# Designing a minibinder against PrtN

A leucine on a loop of the pyocin activator protein PrtN, from Alteromonadales, offers a nonpolar foothold beside asparagine and serine neighbors. The site also takes in a second loop, a phenylalanine and a pair of arginines. The binder is a 90-residue minibinder that meets this surface with its first and fourth helices. All structures and binding effects described here come from computation, and none has been measured.

The target, which may be one domain of the protein: MSNRIKNQVSTTLQSLKEEFNETLFVRLDRISERYLGMKTATAKRRAGECALPFPVSRLNDSQKSPYVVQLTVLADYIDNRFRADYDEWKKAQYAN

The starting binder: SESEERELIKDILRTMMNIMAELAEEQGDEELAEQIREDFQPLMEEVEEEEMSVDEALDALENVDFSDFSDDDAEFLRNLVKMLLKQMDS

Modelled complex:
């Protein structure tokens, strides 16, 4: 028996669904500046080097084809980064 | 269930519409982008309103015309549809 989506959707995933009109995948170009803090050309280069913090796919061998990211993967990345940053901030409170 | 299949099909149609329109805009073809939105939005509405069967919607997805795109973009889009349709089997 499957769970209903609203019972299992994270707040981050729900926000991304609202931003990206309920798509399952988005192009890397749509998220690189806001969520990775890098220009699209830089993000594409890092994708080709397997140097992004999450997997992306081009779905063929053409260098001109866009990379796509599953929306759930992006949401997980955002949540994990926030958790890591919170942990680092918390350690700094004890190091004073 | 058929309700879950319809929601997934609608999500797949929306994903294809958005990415195809974005590729058209990136190539400077705003008219193609608008045509794509005009073609896909009625399909999504028919699926949501149960005016189109699941089988009819799957057939529409398998027959999307990519001839207005470059060979590289068309290959990418066909592989994208195949990947998205595999989620119907999961």
């Amino acid at each position: 028996m499957s769970n209903r989506i609203k019972n299992q959707v994270s707040t981050t995933l729900q926000s991304l669904k609202e931003e990206f009109n309920e798509t399952l995948f988005v192009r890397l170009d749509r998220i690189s500046e806001r969520y990775l803090g890098m220009k699209t050309a830089t993000a594409k280069r890092r994708a080709g080097e397997c140097a992004l913090p999450f997997p992306v796919s081009r779905l063929n061998d053409s260098q001109k084809s866009p990379y796509v990211v599953q929306l759930t993967v992006l949401a997980d990345y955002i949540d994990n980064r926030f958790r890591a940053d919170y942990d680092e901030w918390k350690k700094a409170q004890y190091a004073n | 269930s058929e309700s879950e299949e319809r929601e997934l099909i609608k999500d797949i149609l929306r994903t294809m519409m958005n990415i195809m329109a974005e590729l058209a805009e990136e190539q400077g073809d705003e008219e193609l982008a608008e045509q794509i939105r005009e073609d896909f939005q009625p399909l999504m509405e028919e699926v949501e309103e149960e005016e189109m069967s699941v089988d009819e919607a799957l057939d529409a997805l398998e027959n999307v015309d990519f001839s207005d795109f470059s060979d590289d973009d068309a290959e990418f889009l066909r592989n994208l549809v195949k990947m998205l349709l595999k989620q119907m089997d999961s």

In the starting model, helix 1 runs along the target's Asn21–Leu24 loop toward Arg27 and Arg30, while helix 4 covers the target's Phe25, Leu59 and Pro66. Every edit is made in the binder. Each design is built on, and compared with, the best one so far, called the working design.

## Helix 1 along the Asn21–Leu24 loop

Tyrosine in place of Asp11 is predicted to be harmful. The aspartate rests against the target's Leu24, whereas the tyrosine design has no reliably modelled binding position. Trading a small acid for a bulky ring may suit this spot poorly, but there are no contacts to show why.

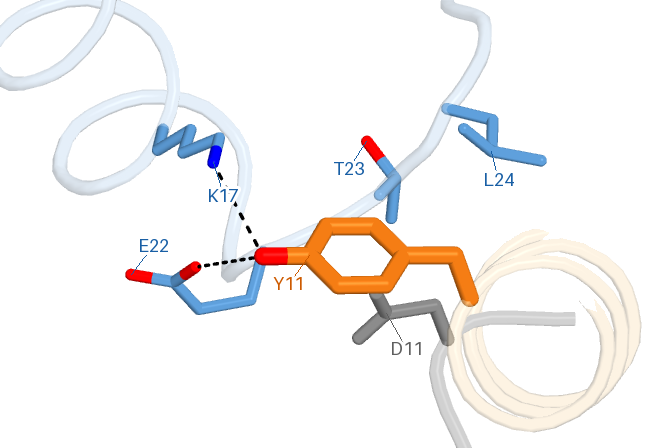
Tyrosine in place of Asp11 near the target's Lys17, Glu22 and Leu24, with the old side chain gray, the new one orange and target residues blue. In every panel, a dashed line is a polar contact in that particular model; the description keeps to bonds found in a majority of the models.

Valine in place of Asn18 is expected to help greatly. Both side chains lie against the target's Thr23. Valine probably makes the better partner for the threonine's methyl group, and it spares a polar amide from being buried. The binder's Arg14 also moves its hydrogen bond from the backbone of target Asn21 to that of target Glu22, while binder Phe76 loses touch with target Ser65. This becomes the working design.

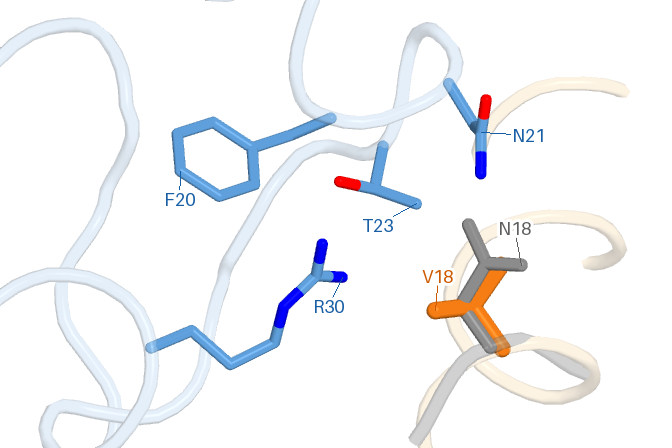
Valine in place of Asn18, with the target's Phe20, Asn21, Thr23 and Arg30.

Lysine in place of Leu8, isoleucine in place of Arg14 and leucine in place of Glu26 are together predicted to hurt. Position 8 gives up its faint contact with the target's Leu24. Isoleucine cannot supply the arginine's hydrogen bond to the target backbone, and leucine cannot keep the glutamate's salt bridge with target Arg27. Any of these losses could be responsible.

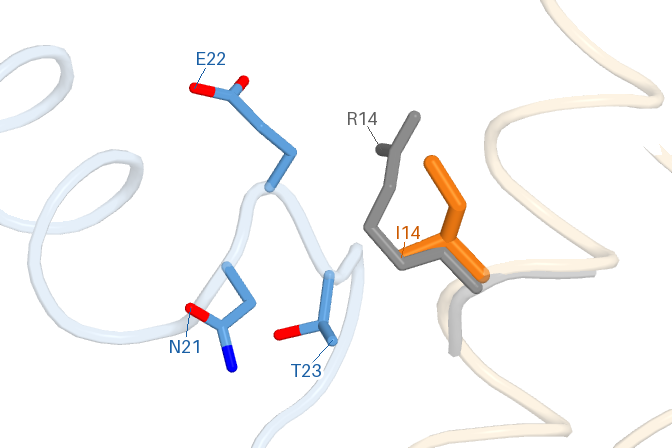
Isoleucine in place of Arg14, with the target's Asn21, Glu22 and Thr23.

With glutamate in place of Asp11, the prediction is for essentially no change. The longer acid stays on the target's Leu24 and reaches Lys17 to form a salt bridge, but it also comes near the negative charge of target Glu22. Attraction and repulsion may roughly cancel. The working design keeps its aspartate.

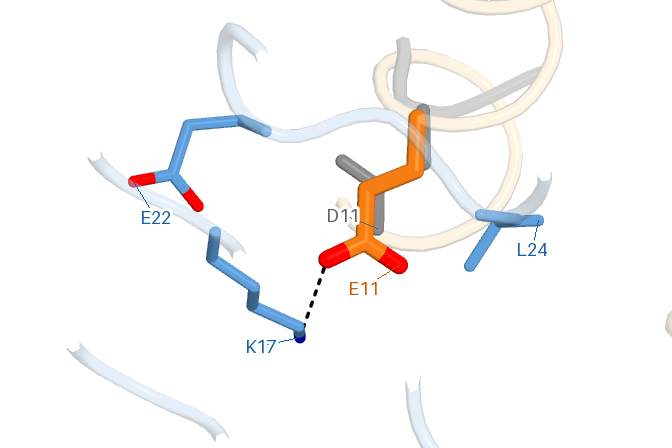
Glutamate in place of Asp11, with the target's Lys17, Glu22 and Leu24.

## The Arg27 patch and the Leu59 loop

Glutamine in place of Glu26 is expected to hurt. The glutamate pairs with the target's Arg27 while sitting close to the like-charged Asp29, and glutamine only grazes both. Because the two side chains are similar in shape, the result suggests that the salt bridge is worth more than the repulsion costs.

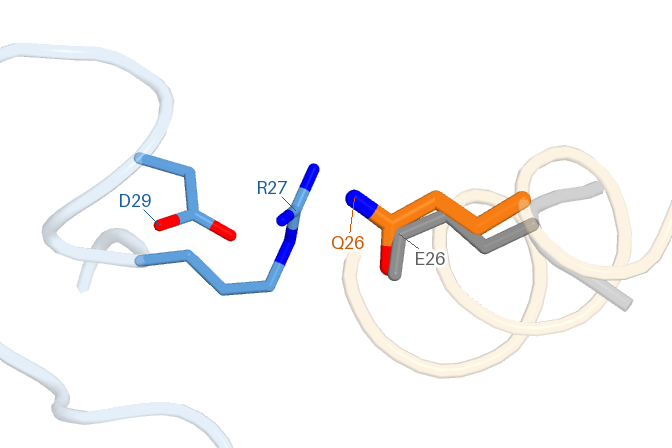
Glutamine in place of Glu26, with the target's Arg27 and Asp29.

A design with methionine in place of Ile19, arginine in place of Leu23 and tyrosine in place of Phe76 is predicted to be harmful. Position 19 remains on the fringe of the interface. Arg23 makes no lasting contact, and it puts a positive charge where the leucine brushed the target's Arg27, a plausible liability. Tyr76 keeps the target's Leu59 and Pro66 and exchanges Val68 for Ser65. The effects of the three edits cannot be separated.

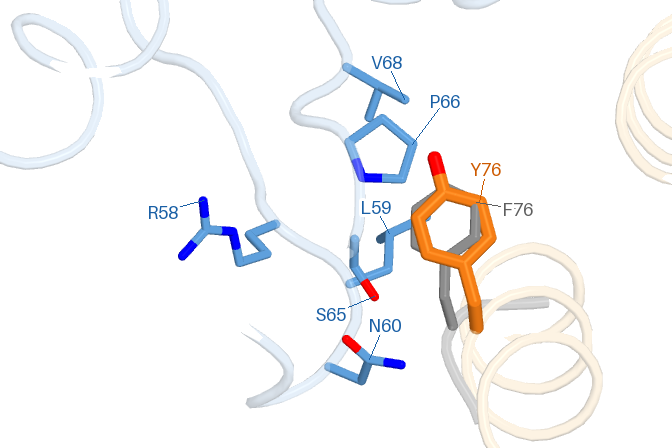
Tyrosine in place of Phe76, with the target's Leu59, Ser65, Pro66 and Val68.

## Contacts with Leu24, Asn60 and the loop backbones

Tyrosine in place of Leu8, tyrosine in place of Asp11 and alanine in place of Glu75 are expected to hurt badly as a set. Both rings settle against the target's Leu24, with Tyr11 also meeting target Glu22, while the short alanine nearly loses target Asn60. Extra aromatic contact thus brings no net benefit. Tyr11 is unfavorable on its own and may account for part of the decline.

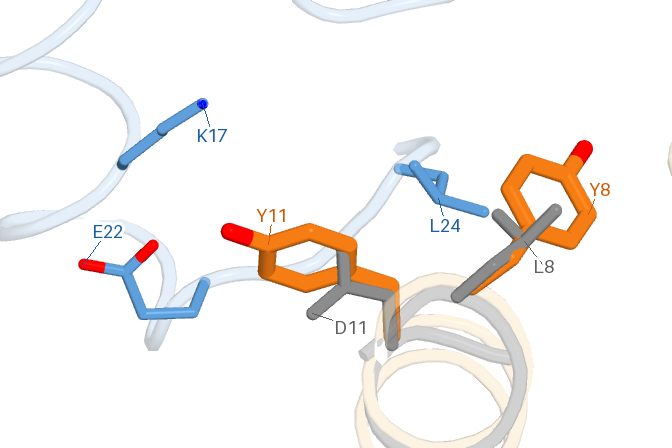
Tyrosines in place of Asp11 and Leu8, with the target's Lys17, Glu22 and Leu24.

Phenylalanine in place of Glu75, in helix 4, is predicted to be harmful. Old and new side chains both lie on the target's Asn60, so the contacts do not explain the difference. A large nonpolar ring may simply be a poor neighbor for that polar amide.

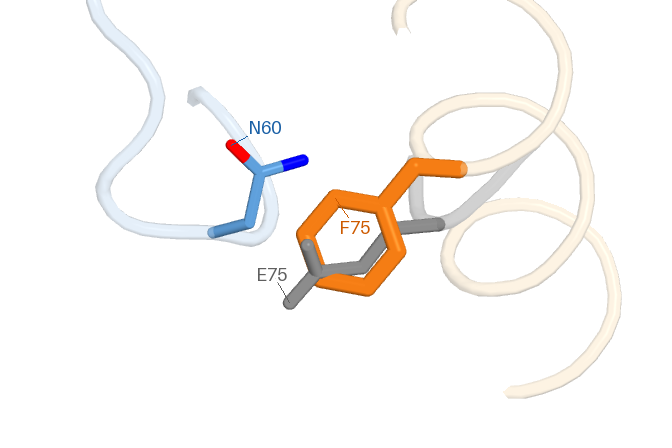
Phenylalanine in place of Glu75, with the target's Asn60.

A very harmful effect is predicted for leucine in place of Arg14. Leucine still touches the target's Glu22, but its side chain cannot hydrogen-bond to that residue's backbone as arginine does. It also removes a positive charge beside an acidic residue. Packing alone appears insufficient here.

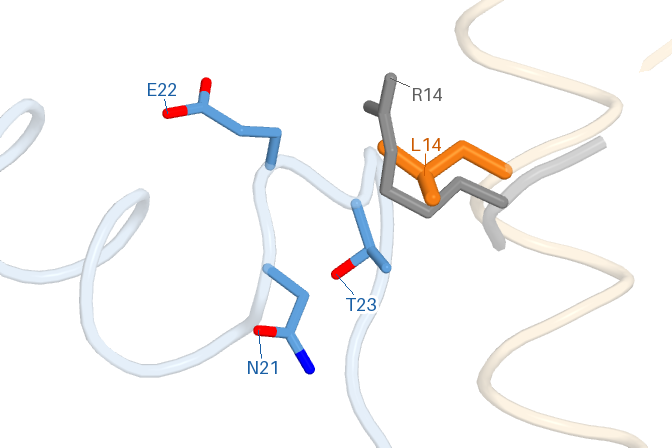
Leucine in place of Arg14, with the target's Asn21, Glu22 and Thr23.

Phenylalanine in place of Leu23, tyrosine in place of Phe76 and leucine in place of Met83 are jointly predicted to be helpful. Phe23 rests on the target's Pro66, a good partner for an aromatic ring, whereas the leucine only skimmed target Arg27. Tyr76 lies across the target's Leu59, Asn60, Ser65 and Pro66 and hydrogen-bonds to the proline's backbone. Leu83 preserves the methionine's contacts with target Phe25 and Leu59.

Elsewhere, binder Glu26 gains a salt bridge with target Arg30, and binder Gln87 a hydrogen bond with target Gln70. No single edit can take the credit, especially as Tyr76 also appears in the earlier, unfavorable combination. All three pass into the working design.

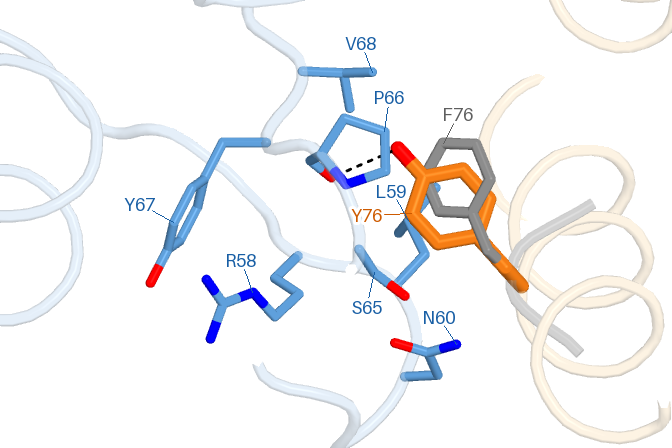
Tyrosine in place of Phe76, with the target's Leu59, Asn60, Ser65 and Pro66.

## The surface from Thr23 to Arg30, and Leu59

Glycine in place of Thr15, isoleucine in place of Val18 and aspartate in place of Glu75 are expected to hurt severely. In the working design, Thr15 touches the target's Thr23 and hydrogen-bonds to the backbone of Leu24, while Val18 and Glu75 meet target Thr23 and Asn60, respectively. The edited binder cannot be placed with confidence. Glycine is a reasonable suspect, since it removes a side chain and tends to weaken helices, but its effect is not isolated.

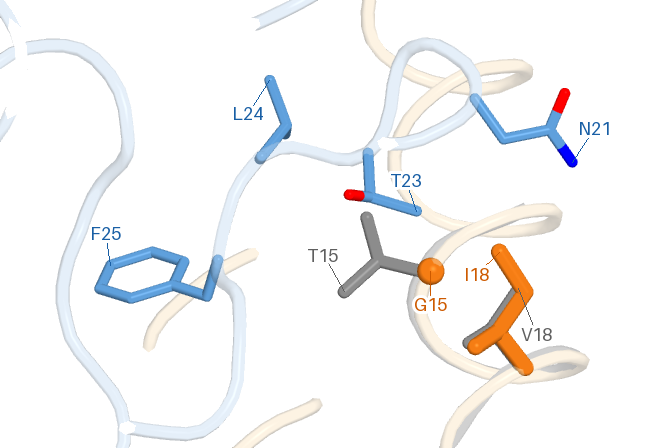
Glycine in place of Thr15 and isoleucine in place of Val18, laid onto the earlier design's pose beside the target's Thr23 and Leu24.

Combining alanine in place of Leu8, tyrosine in place of Ile12 and proline in place of Leu83 is predicted to be very harmful. The original residues lie on or near the target's Leu24, Phe25 and Leu59, and no dependable arrangement emerges without them. Proline may disrupt helix 4 where it crosses this nonpolar patch, although the size changes in helix 1 could also contribute.

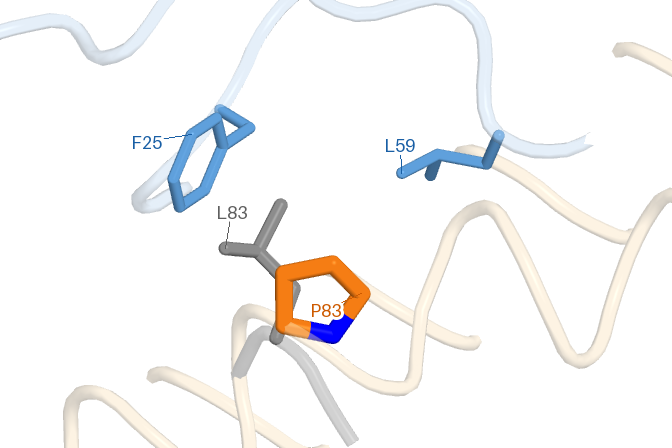
Proline in place of Leu83, laid onto the earlier design's pose beside the target's Phe25 and Leu59.

Tyrosine in place of Leu84 is expected to hurt greatly. The leucine nestles against the target's Leu24 and Phe25, and with tyrosine the complex becomes uncertain. The space probably suits a compact aliphatic group better than a long ring with a polar tip.

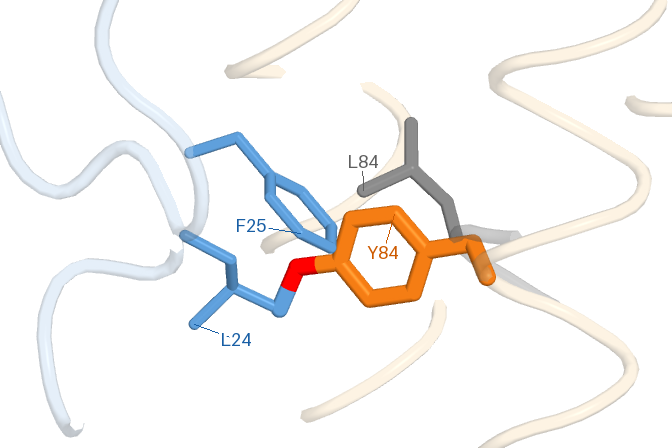
Tyrosine in place of Leu84, with the target's Leu24 and Phe25.

For alanine in place of Glu26, the predicted effect is harmful. The glutamate's salt bridges with the target's Arg27 and Arg30 disappear, and alanine holds no steady contact. The binder's Gln87 also loses its bond to target Gln70. As with glutamine, the missing negative charge is the likely cause.

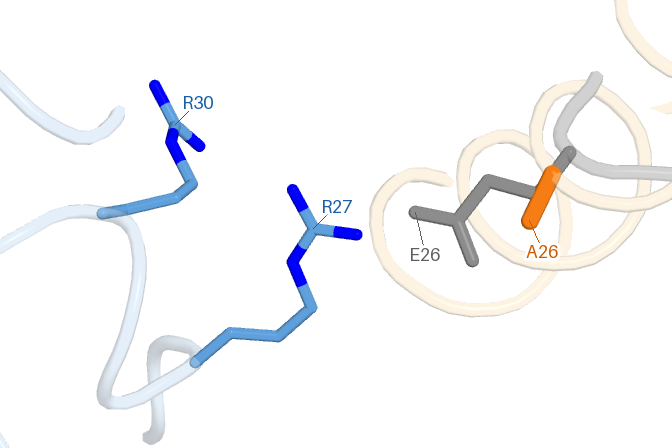
Alanine in place of Glu26, with the target's Arg27 and Arg30.

Valine in place of Leu80 is predicted to be highly harmful. Leu80 sits against the target's Leu59, and the valine design yields no trustworthy model of the complex. Valine is shorter and less suited to a helix, so it may leave a gap or loosen helix 4.

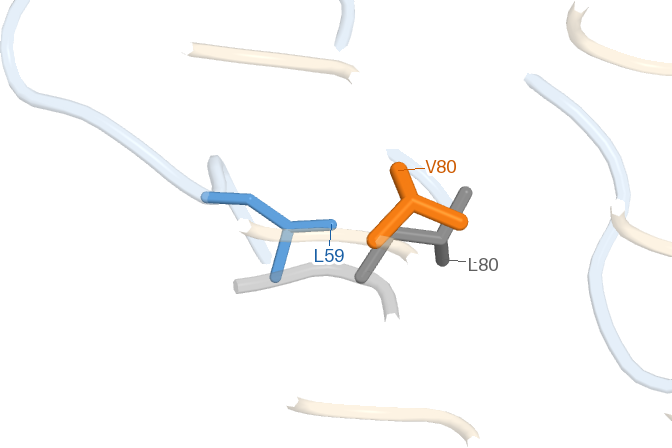
Valine in place of Leu80, with the target's Leu59.

## Where both helices meet the target's loops

Valine in place of Ile12, threonine in place of Glu75 and leucine in place of Tyr76 are collectively predicted to be harmless, with no clear gain. Position 12 still just reaches the target's Leu24, and Thr75 lets go of target Asn60. Leu76 covers the target's Leu59, Asn60 and Pro66 without the tyrosine's hydrogen bond, so that bond seems dispensable in this combination. New contacts from binder Thr15 and Gln87 to target Phe25 may offset the losses. The working design is unchanged.

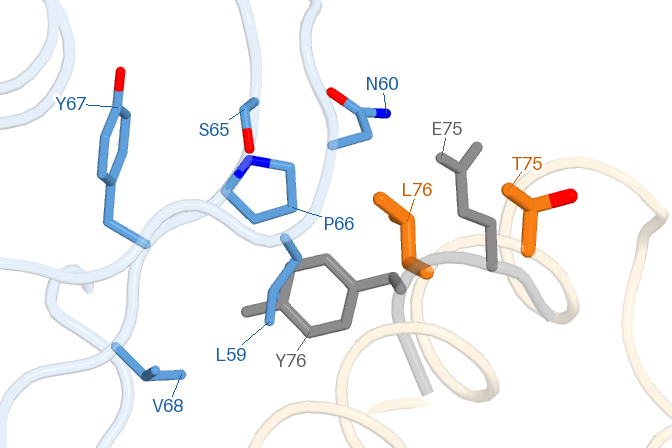
Leucine in place of Tyr76 and threonine in place of Glu75, with the target's Leu59, Asn60 and Pro66.

Lysine in place of Arg14, phenylalanine in place of Tyr76 and proline in place of Leu80 are together expected to hurt badly. The edits alter residues that hydrogen-bond to the backbones of target Glu22 and Pro66 or rest on target Leu59, and no convincing binding position remains. Phe76 is accommodated in earlier designs, so suspicion falls more on the helix-breaking proline or the loss of arginine.

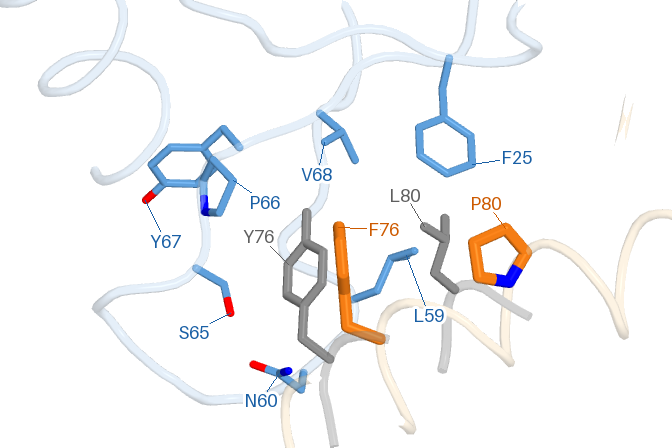
Phenylalanine in place of Tyr76 and proline in place of Leu80, with the target's Phe25, Leu59 and Pro66.

Tyrosine in place of Arg14 is predicted to be very harmful. The ring lies against the target's Asn21 and Thr23 but loses target Glu22, including the backbone hydrogen bond. Like the leucine result, this suggests that the loop favors arginine's charge and flexible hydrogen bonding over bulk.

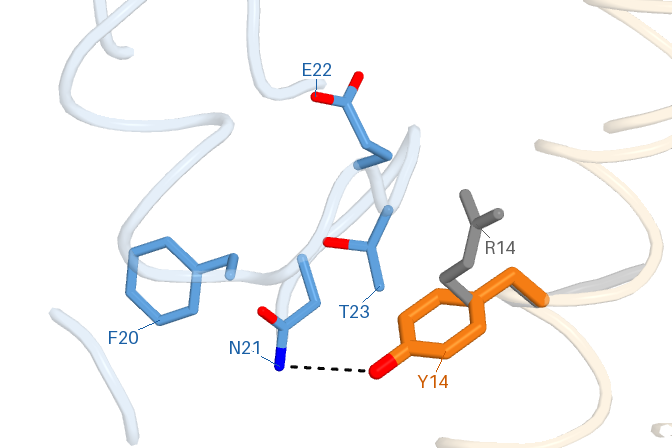
Tyrosine in place of Arg14, with the target's Asn21, Glu22 and Thr23.

Glutamate in place of Asp11, made on the present working design, is expected to help. It again keeps the target's Leu24 and adds a salt bridge with Lys17. Here the aspartate is already close to target Glu22, so the bridge comes without a new like-charge pairing, which may explain why the same edit is neutral earlier. The binder's Ile12 and Gln87 also settle onto target Leu24, and binder Arg14 onto target Thr23. The edit is kept.

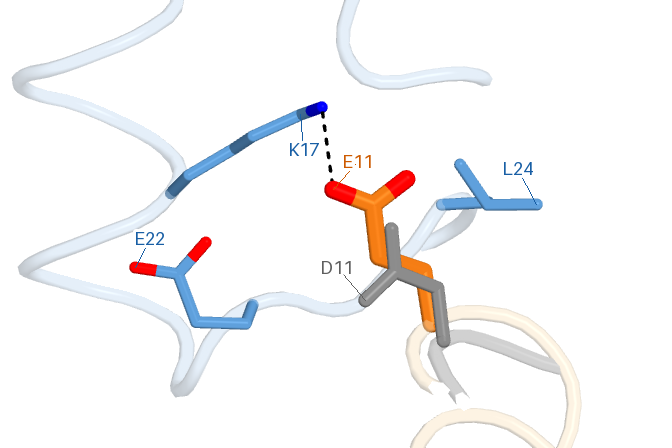
Glutamate in place of Asp11, with the target's Lys17, Glu22 and Leu24.

## The assembled interface

The best design overall carries Glu11, Val18, Phe23, Tyr76 and Leu83. It is predicted to bind far better than the starting design, and its interface is modelled with confidence.

Its sequence: SESEERELIKEILRTMMVIMAEFAEEQGDEELAEQIREDFQPLMEEVEEEEMSVDEALDALENVDFSDFSDDDAEYLRNLVKLLLKQMDS

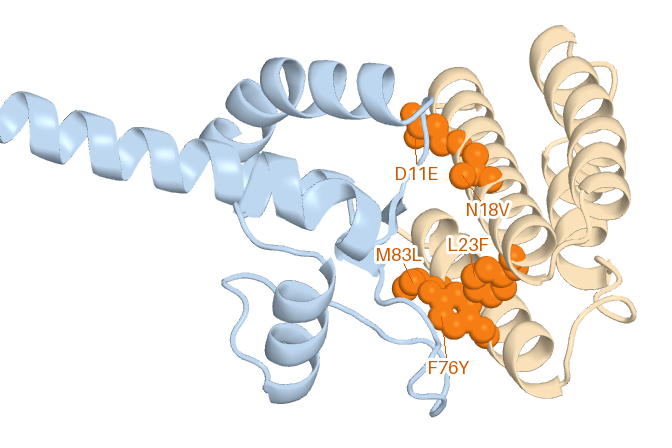
The final complex, with the target pale blue, the binder pale orange and side chains that differ from the start as orange spheres.

## What the target wants from a binder

The predictions favor close nonpolar packing on the target's Leu24, Phe25 and Leu59, supplied by binder leucines at 80, 83 and 84. They also favor valine at binder position 18 against target Thr23. Aromatic residues at 23 and 76 fit around target Pro66, though the evidence comes from combined edits, and leucine at 76 is tolerated in one combination.

Among polar contacts, the predictions favor arginine at binder position 14 for the backbone of the Asn21–Glu22 loop, an acid at 26 for target Arg27, and glutamate at 11, long enough to reach target Lys17. The binder's Thr15 bonds to the backbone of target Leu24, and its Glu22 pairs with target Arg27 and Arg30, but neither is tested alone.

The changes to avoid in the binder are tyrosine at 11, 14 or 84, leucine at 14, phenylalanine at 75, valine at 80 and loss of the charge at 26. Proline and glycine within the contacting helices also look risky, although they appear only alongside other edits.